Edits to a nanobody against a putative Nitrospina ferredoxin

Target, a putative ferredoxin from Nitrospina (possibly one domain of it): MPKITVHDTETGEQKVFKVGYGGNLRKAAQHHDISLYRGLHEYTNCHGMGSCGTCLVEIEPMEHVNDHGLIEKLHKINGNRKLACRTKVYGDISIKTKLVE

Starting nanobody (numbered sequentially, like the target): QVQLVETGGGSVQAGDSLTLSCAASERISSFDVIGWYRQVPGKEREPVAALTIRNGGTNYADSVEGRFTISRDNAKNTMYLRMSSLKPEDTAVYYCAAEYIGYDGGLYEYWGQGTQVTVSS

Predicted complex (target, then binder):
């Protein structure tokens, strides 16, 4: 099972959890009670629809996740950044969270 | 293979409305995201609108938000782009698109042939 190392940019804390191969990053974090949202975004996000952009993460390495799709392109999200709700995990990754204030 | 066919393009005046249709050869429920791109000659295709199949969520480019609405009719296996308050800047070839994410993490995209929309001032 791929291992996710989470660096919370709000708190400076590090957490680790595992996800099934091809598992959705947002859902897996939620299952492990790991918040991807800063402050009020926890209550006002789009619940995985991709429309709010508040589940933004930085990912290393990008080879272990899916390519950027239409929704990420619409939000001008590229490079090592993705929306966790649009991210499937296929290998070990490190992520930085809480990027949207 | 998946085929997407756009209809409804044409020439209109600024301020007019126009609705594009896209018929799919496979059930649209088999995709992760469906949507629309547009291309102005000499520029790259740009995303316009997206609809997430699982939950019905919509996303729009800033330049069209509030004016364009993406929708679908599962019974007709068709997606739509309703364009209102059209501007000359909306002149482009419009492509419907559908995508899914494979087991390998790769993005698999399908495109229509495009339909011209021309908006005169």
């Amino acid at each position: 099972m791929p291992k996710i190392t989470v660096h919370d940019t709000e708190t400076g804390e590090q957490k680790v959890f595992k996800v099934g191969y091809g598992g959705n990053l947002r859902k897996a974090a939620q299952h492990h009670d790991i918040s991807l949202y800063r402050g009020l975004h926890e209550y006002t996000n789009c619940h995985g629809m991709g429309s709010c952009g508040t589940c933004l993460v930085e990912i290393e390495p990008m080879e272990h996740v899916n390519d950027h799709g239409l929704i990420e392109k619409l939000h001008k999200i590229n490079g090592n950044r993705k929306l966790a709700c649009r991210t499937k995990v296929y290998g070990d990754i490190s992520i930085k969270t809480k990027l949207v204030e | 293979q998946v085929q997407l066919v756009e209809t409804g393009g044409g020439s209109v005046q600024a301020g007019d409305s126009l609705t594009l249709s896209c018929a799919a050869s496979e059930r649209i429920s088999s995709f992760d995201v469906i949507g629309w791109y547009r291309q102005v000659p000499g520029k790259e295709r740009e995303p316009v609108a997206a609809l997430t199949i699982r939950n019905g969520g919509t996303n729009y480019a800033d330049s069209v938000e509030g004016r364009f609405t993406i929708s679908r009719d599962n019974a007709k296996n068709t997606m739509y782009l309703r364009m209102s308050s059209l501007k000359p800047e909306d002149t482009a070839v419009y492509y419907c698109a559908a995508e899914y994410i494979g087991y390998d993490g790769g993005l698999y995209e399908y495109w229509g042939q495009g339909t011209q929309v021309t908006v005169s001032s």

Every structure and effect reported here was computed, not measured.

1. The first candidate changed the binder's glycine 35 to tyrosine, at a CDR1 position that grazed target Leu70. Predicted affinity fell sharply relative to the template (the best design so far, here the starting nanobody). No reliable binding pose emerged, possibly because the ring had no room beside Leu70.

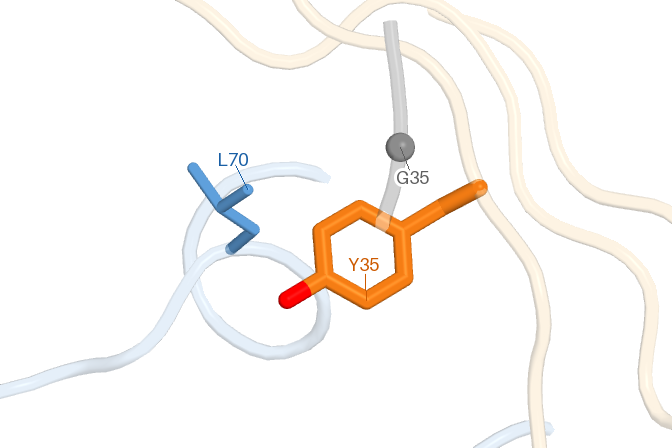
Glycine 35 to tyrosine near target Leu70, with the old side chain gray, the new one orange and target residues blue. In every panel, a dashed line is a polar contact in that particular model; the text follows the consensus of the predictions, so the two can differ.

2. This candidate combined glycine 35 to methionine with leucine 107 to arginine. In CDR3, Leu107 had rested on target Asp67 and Gly69, its backbone hydrogen-bonded to Asp67. Predicted binding was far worse than the template's. The complex could not be modelled confidently, and either longer side chain might have been responsible.

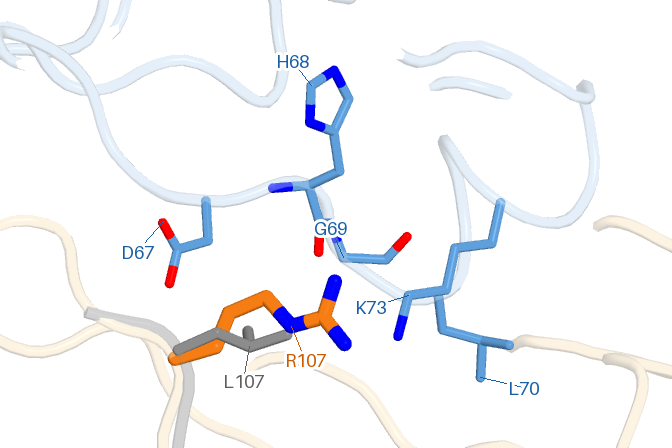
Leucine 107 to arginine, overlaid on the template's pose, with target Asp67 to Leu70 and Lys73.

3. The edit was glycine 105 to tyrosine, at a CDR3 residue that shared a backbone hydrogen bond with target Asp67. Its predicted effect on binding was detrimental. Tyr105 found no stable contact, and the binder's Leu107 also lost its bond to Asp67. Glycine probably allowed a close backbone approach that tyrosine prevented.

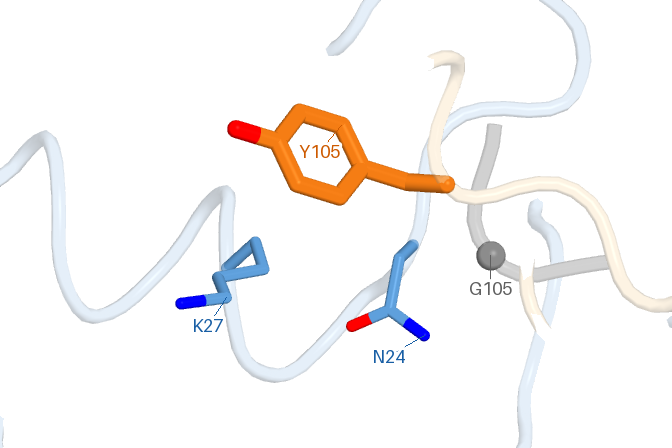
Glycine 105 to tyrosine near target Asn24 and Lys27, with the template overlaid on the new pose.

4. In CDR2, the candidate changed asparagine 55 to tyrosine, where the asparagine had lain against target Met49. Relative to the template, this made the predicted interaction much weaker. The candidate had no dependable pose, so no contacts were available to explain the loss.

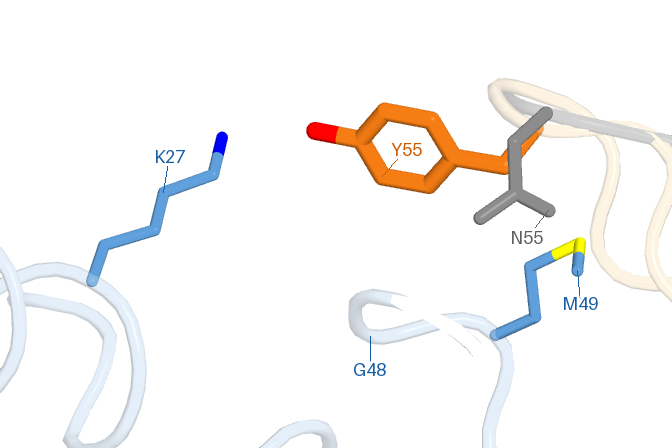
Asparagine 55 to tyrosine, overlaid on the template's pose, with target Lys27, Gly48 and Met49.

5. Two CDR2 edits were paired, glycine 57 to tryptophan and threonine 58 to asparagine. The old residues had only brushed target Met49 and Ser51, respectively. Predicted affinity fell far below the template's. The binder's placement became uncertain, and the cause could not be assigned to either edit.

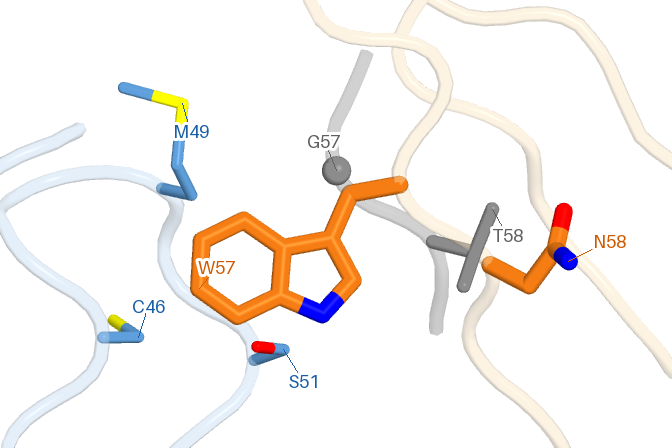
Glycine 57 to tryptophan and threonine 58 to asparagine, with target Cys46, Met49 and Ser51.

6. The candidate changed glycine 35 to lysine, beside target Leu70, and glycine 105 to alanine, at the backbone bond to target Asp67. Modelled binding was much worse than the template's. No credible pose was found. A charge beside a hydrophobic leucine or a methyl group near the backbone bond could each have contributed.

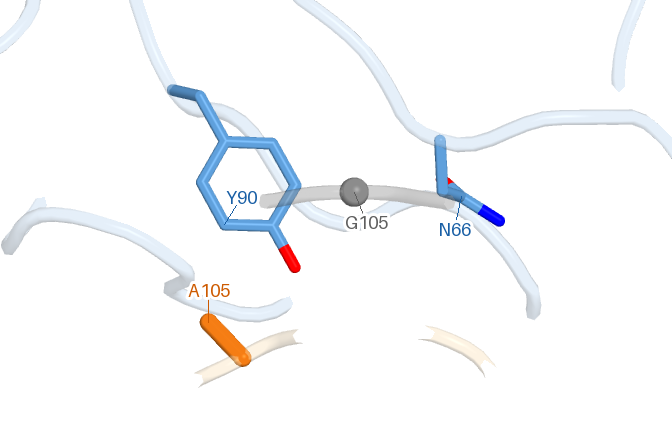
Glycine 105 to alanine, overlaid on the template's pose, with target Asn66 and Tyr90.

7. The edits were asparagine 59 to methionine in CDR2 and glycine 106 to asparagine in CDR3. Asn59 had contacted target Ser51 and hydrogen-bonded to His75, while Gly106 had grazed target Asp67. The computed effect was unfavorable. Met59 lay against target Ile71, Leu74 and His75, and Asn106 brushed target Lys88. The binder's Asp32 and Asp62 gained salt bridges to target Arg86 and Lys76, but these apparently did not offset the lost hydrogen bonds to His75 and, from binder Leu107, to Asp67.

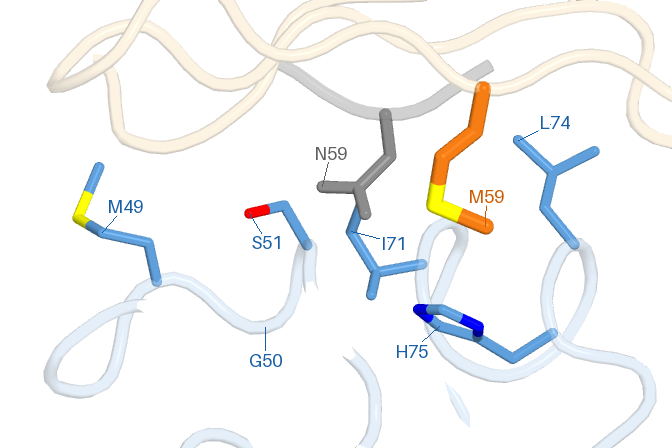
Asparagine 59 to methionine, with target Met49 to Ser51, Ile71, Leu74 and His75.

8. The next edit was leucine 107 to isoleucine, at the residue lying on target Asp67 and Gly69. It made the predicted interaction far weaker than the template's. No trustworthy pose remained, leaving it unclear why so conservative an edit cost so much.

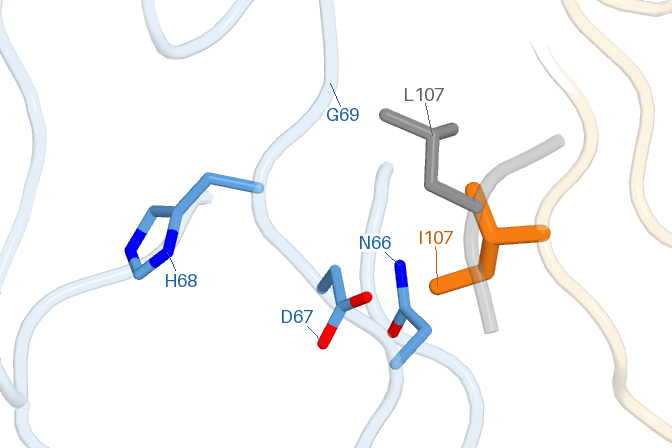
Leucine 107 to isoleucine, overlaid on the template's pose, with target Asn66 to Gly69.

9. This candidate carried isoleucine 101 to tryptophan and glycine 106 to arginine, both in CDR3. Ile101 had rested on target Asn66, and Gly106 had lightly touched target Asp67. Predicted affinity rose, and the candidate became the template. Trp101 covered target Asn66 and Gly69 and hydrogen-bonded to the Asp67 backbone, while Arg106 stayed peripheral. Binder Asn59 gained contact with target Ile71, and binder Asn55 left target Met49. The broad indole ring plausibly suited this loop, although the edits were not tested separately.

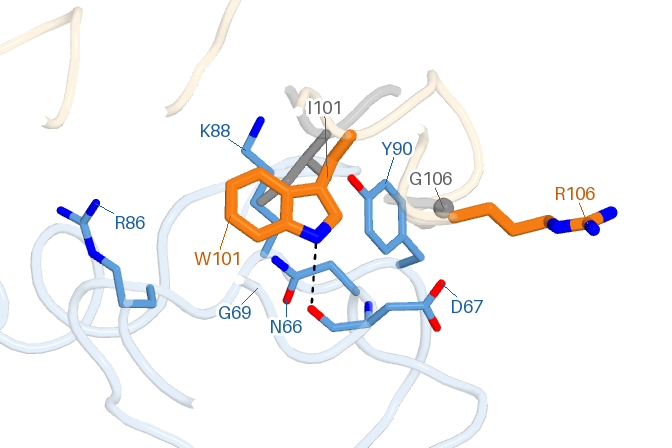
Isoleucine 101 to tryptophan and glycine 106 to arginine, with target Asn66, Asp67, Gly69, Arg86, Lys88 and Tyr90.

10. The CDR2 edits were threonine 52 to aspartate and asparagine 59 to threonine. Thr52 had hydrogen-bonded to target Arg86. Asn59 had bonded to target His75 and the Met49 and Ser51 backbones, and touched Ile71. Predicted binding was better than the template's, and both edits were carried forward. Asp52 formed a salt bridge with Arg86, while Thr59 bonded to the target's Gly50 backbone and rested on Leu74 and His75. Binder Asn55 regained Met49 and bonded to the target's Gly48 backbone, and binder Arg54 no longer sat near the like-charged target Lys27. Better charge matching and a resettled loop may both have helped.

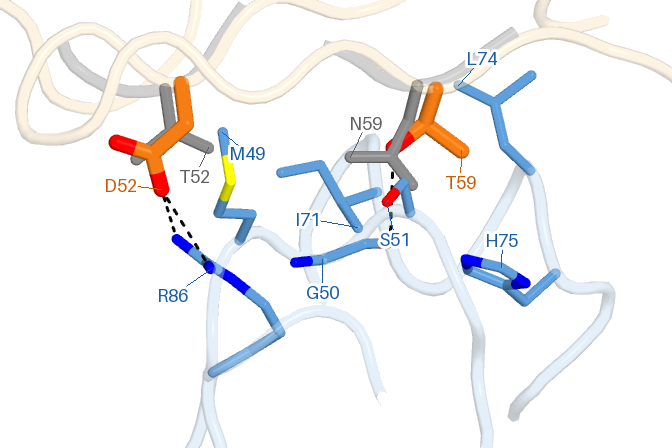
Threonine 52 to aspartate and asparagine 59 to threonine, with target Met49 to Ser51, Ile71, Leu74, His75 and Arg86.

11. The candidate combined asparagine 55 to tryptophan with aspartate 104 to isoleucine. Asn55 had engaged target Gly48 and Met49, and Asp104 in CDR3 had skimmed target Tyr90. The predicted effect was about neutral, and the template was retained. Both new side chains made only glancing contacts, and binder Arg54 again approached target Lys27. The edits may have offset each other, but bulk alone now seemed an unlikely explanation for the earlier Tyr55 result.

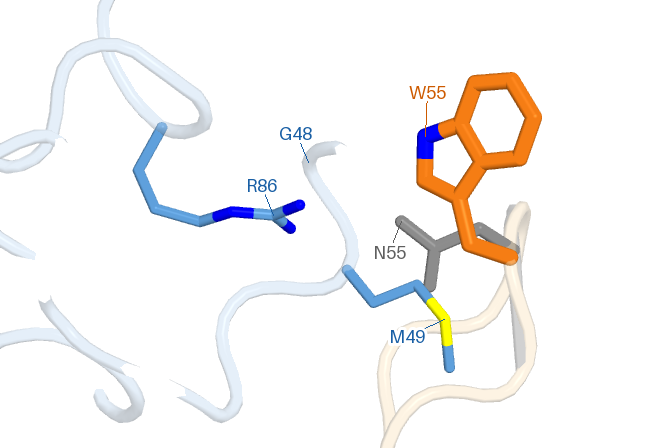
Asparagine 55 to tryptophan, with target Gly48, Met49 and Arg86.

12. A single edit, aspartate 104 to arginine, reversed the charge of the residue skimming target Tyr90. It made the predicted interaction stronger, and the candidate became the template. Arg104 hydrogen-bonded to target Tyr21, probably owing to its longer reach. A positive charge may also have been more suitable near target Glu63, though no salt bridge appeared.

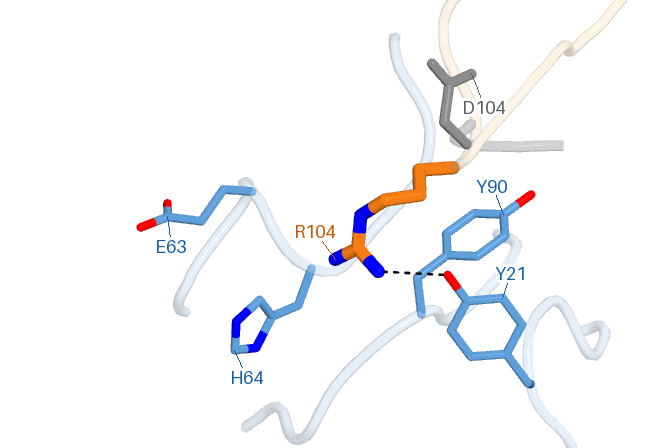
Aspartate 104 to arginine, with target Tyr21, Glu63, His64 and Tyr90.

13. The candidate changed glycine 35 to proline, at the edge of target Leu70. Predicted affinity dropped steeply relative to the template. Pro35 pressed against Leu70, but binder Val33 lost that contact, and the framework's Tyr37 and Pro47 lost their hydrogen bond and packing, respectively, with target Lys73. A side chain here appeared to displace the target helix from its other partners, consistent with the earlier edits at this position.

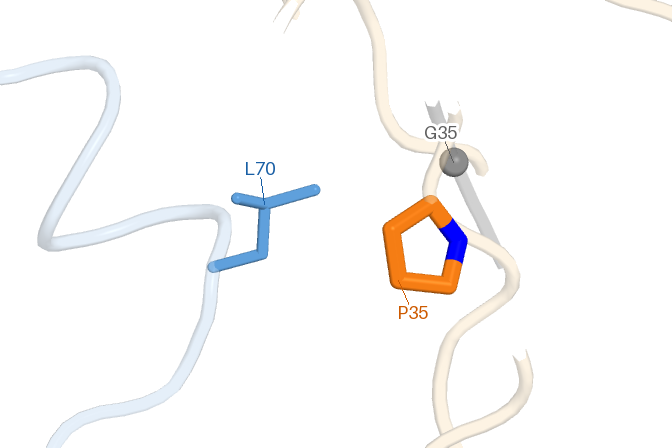
Glycine 35 to proline, with target Leu70.

14. The edits were isoleucine 34 to valine in CDR1 and glycine 105 to serine. Ile34 had grazed target Leu70, and the Gly105 backbone had bonded to target Asp67 and Tyr90. Modelled binding was worse than the template's. Val34 still grazed Leu70, whereas Ser105 lay against target Asn66 and Tyr90 with neither hydrogen bond, the likelier cause. Binder Tyr37 also lost its bond to target Lys73.

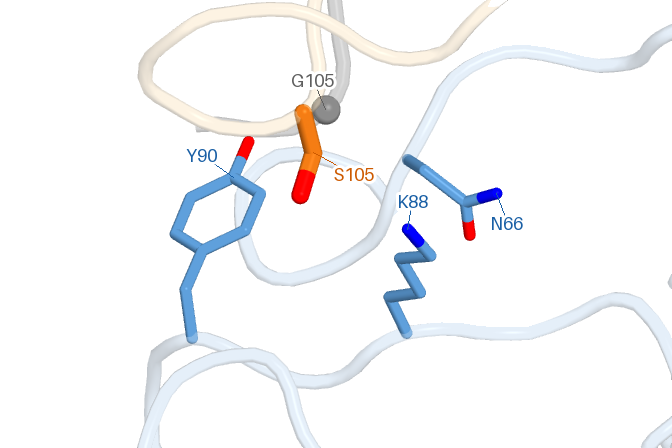
Glycine 105 to serine, with target Asn66, Lys88 and Tyr90.

15. This candidate paired glycine 105 to asparagine, at the same two backbone bonds, with arginine 106 to lysine, on the fringe of target Asp67. The predicted effect was strongly detrimental. Lys106 remained marginal, while Asn105 bonded to the target's Val65 backbone and touched Asn66 and Tyr90. Both original bonds disappeared, as did that between binder Tyr37 and target Lys73, again suggesting that a side chain at 105 disturbed the fit.

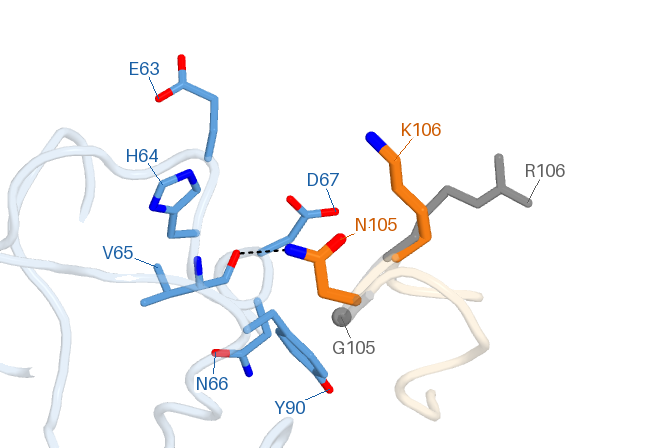
Glycine 105 to asparagine and arginine 106 to lysine, with target Glu63 to Asp67 and Tyr90.

16. The edits were arginine 104 to methionine and leucine 107 to tyrosine, at residues bonded to target Tyr21 and Asp67, respectively. They made the predicted interaction weaker than the template's. Tyr107 kept its backbone bond, touched target Gly69 and hydrogen-bonded to target Lys73. Met104 rested on target Tyr90 but could not supply the Tyr21 bond, which may have outweighed those gains.

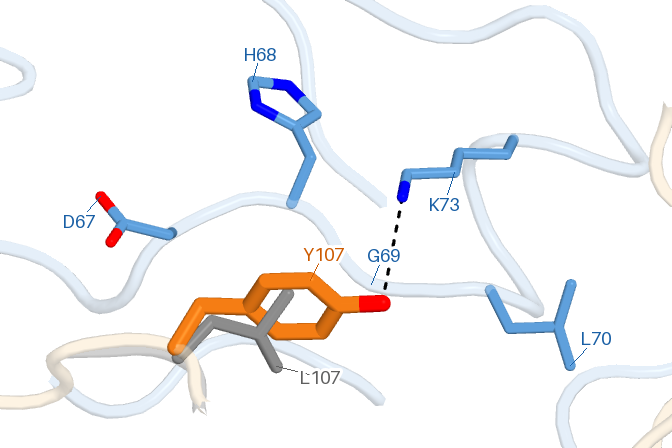
Leucine 107 to tyrosine, with target Asp67 to Leu70 and Lys73.

17. The candidate combined aspartate 52 to glutamate, at the salt bridge to target Arg86, with leucine 107 to isoleucine, against target Asp67. Predicted affinity fell relative to the template. Both residues kept their contacts, although binder Trp101 slipped off target Gly69. The contacts explained little, but isoleucine's earlier result made its branch near the backbone a plausible factor.

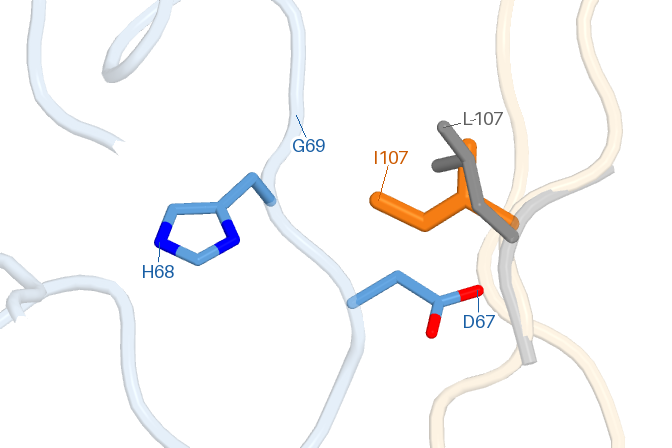
Leucine 107 to isoleucine, with target Asp67, His68 and Gly69.

18. The edits were valine 33 to glutamine in CDR1 and glutamate 99 to phenylalanine in CDR3. Val33 had lain on target Leu70 and Ile71, while Glu99 had contacted target Gly69 and Leu70 and bonded to the Leu70 backbone. Predicted binding was far worse than the template's. Gln33 bonded to that backbone but lost valine's packing, and Phe99 only rested on Leu70. Binder Tyr37 and Pro47 lost target Lys73, and binder Gly105 lost its bond to target Tyr90. Exchanging the polar and hydrophobic roles probably unseated the helix.

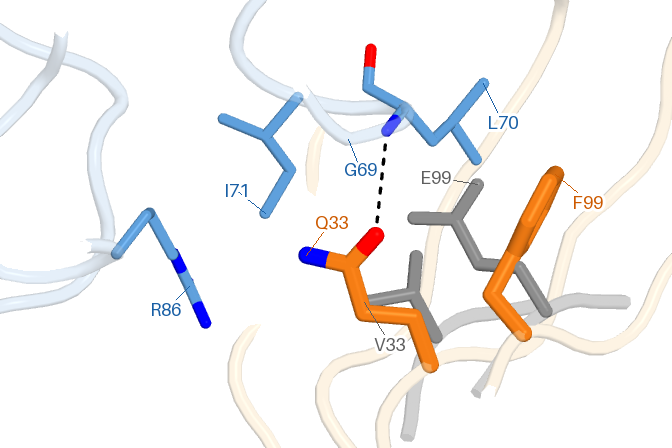
Valine 33 to glutamine and glutamate 99 to phenylalanine, with target Gly69, Leu70, Ile71 and Arg86.

The best design was candidate 12, with a confidently modelled interface and far better predicted binding than the starting nanobody. It carried threonine 52 to aspartate, asparagine 59 to threonine, isoleucine 101 to tryptophan, aspartate 104 to arginine and glycine 106 to arginine.

Final sequence: QVQLVETGGGSVQAGDSLTLSCAASERISSFDVIGWYRQVPGKEREPVAALDIRNGGTTYADSVEGRFTISRDNAKNTMYLRMSSLKPEDTAVYYCAAEYWGYRGRLYEYWGQGTQVTVSS

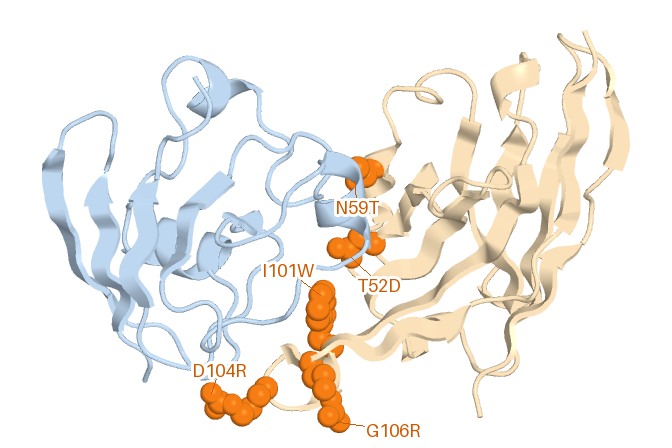
The final complex, with the target pale blue, the binder pale orange and side chains that differ from the start as orange spheres.

The predictions favored a close hydrophobic seat for the target's Leu70 to His75 helix, formed by binder Val33, Tyr37, Pro47, Ala50 and Thr59, with room left by Gly35. Polar groups bordered this seat: binder Glu99 bonded to the Leu70 backbone, while Tyr37 and Glu109 engaged target Lys73. In CDR2, the preferred combination was a short acid at 52 facing target Arg86, with small polar residues at 55 and 59 bonding to the target's Gly48 and Gly50 backbones.

In CDR3, the predictions favored a broad aromatic at 101 over target Asn66 and Gly69, and a long hydrogen-bond donor at 104 reaching target Tyr21. Gly105 and Leu107 held target Asp67 through their backbones. Of the retained edits, only Arg104 was tested alone. The predictions argued against side chains at 35 or 105, isoleucine at 107, and trading established hydrogen bonds to the target's Asp67 for new contacts elsewhere.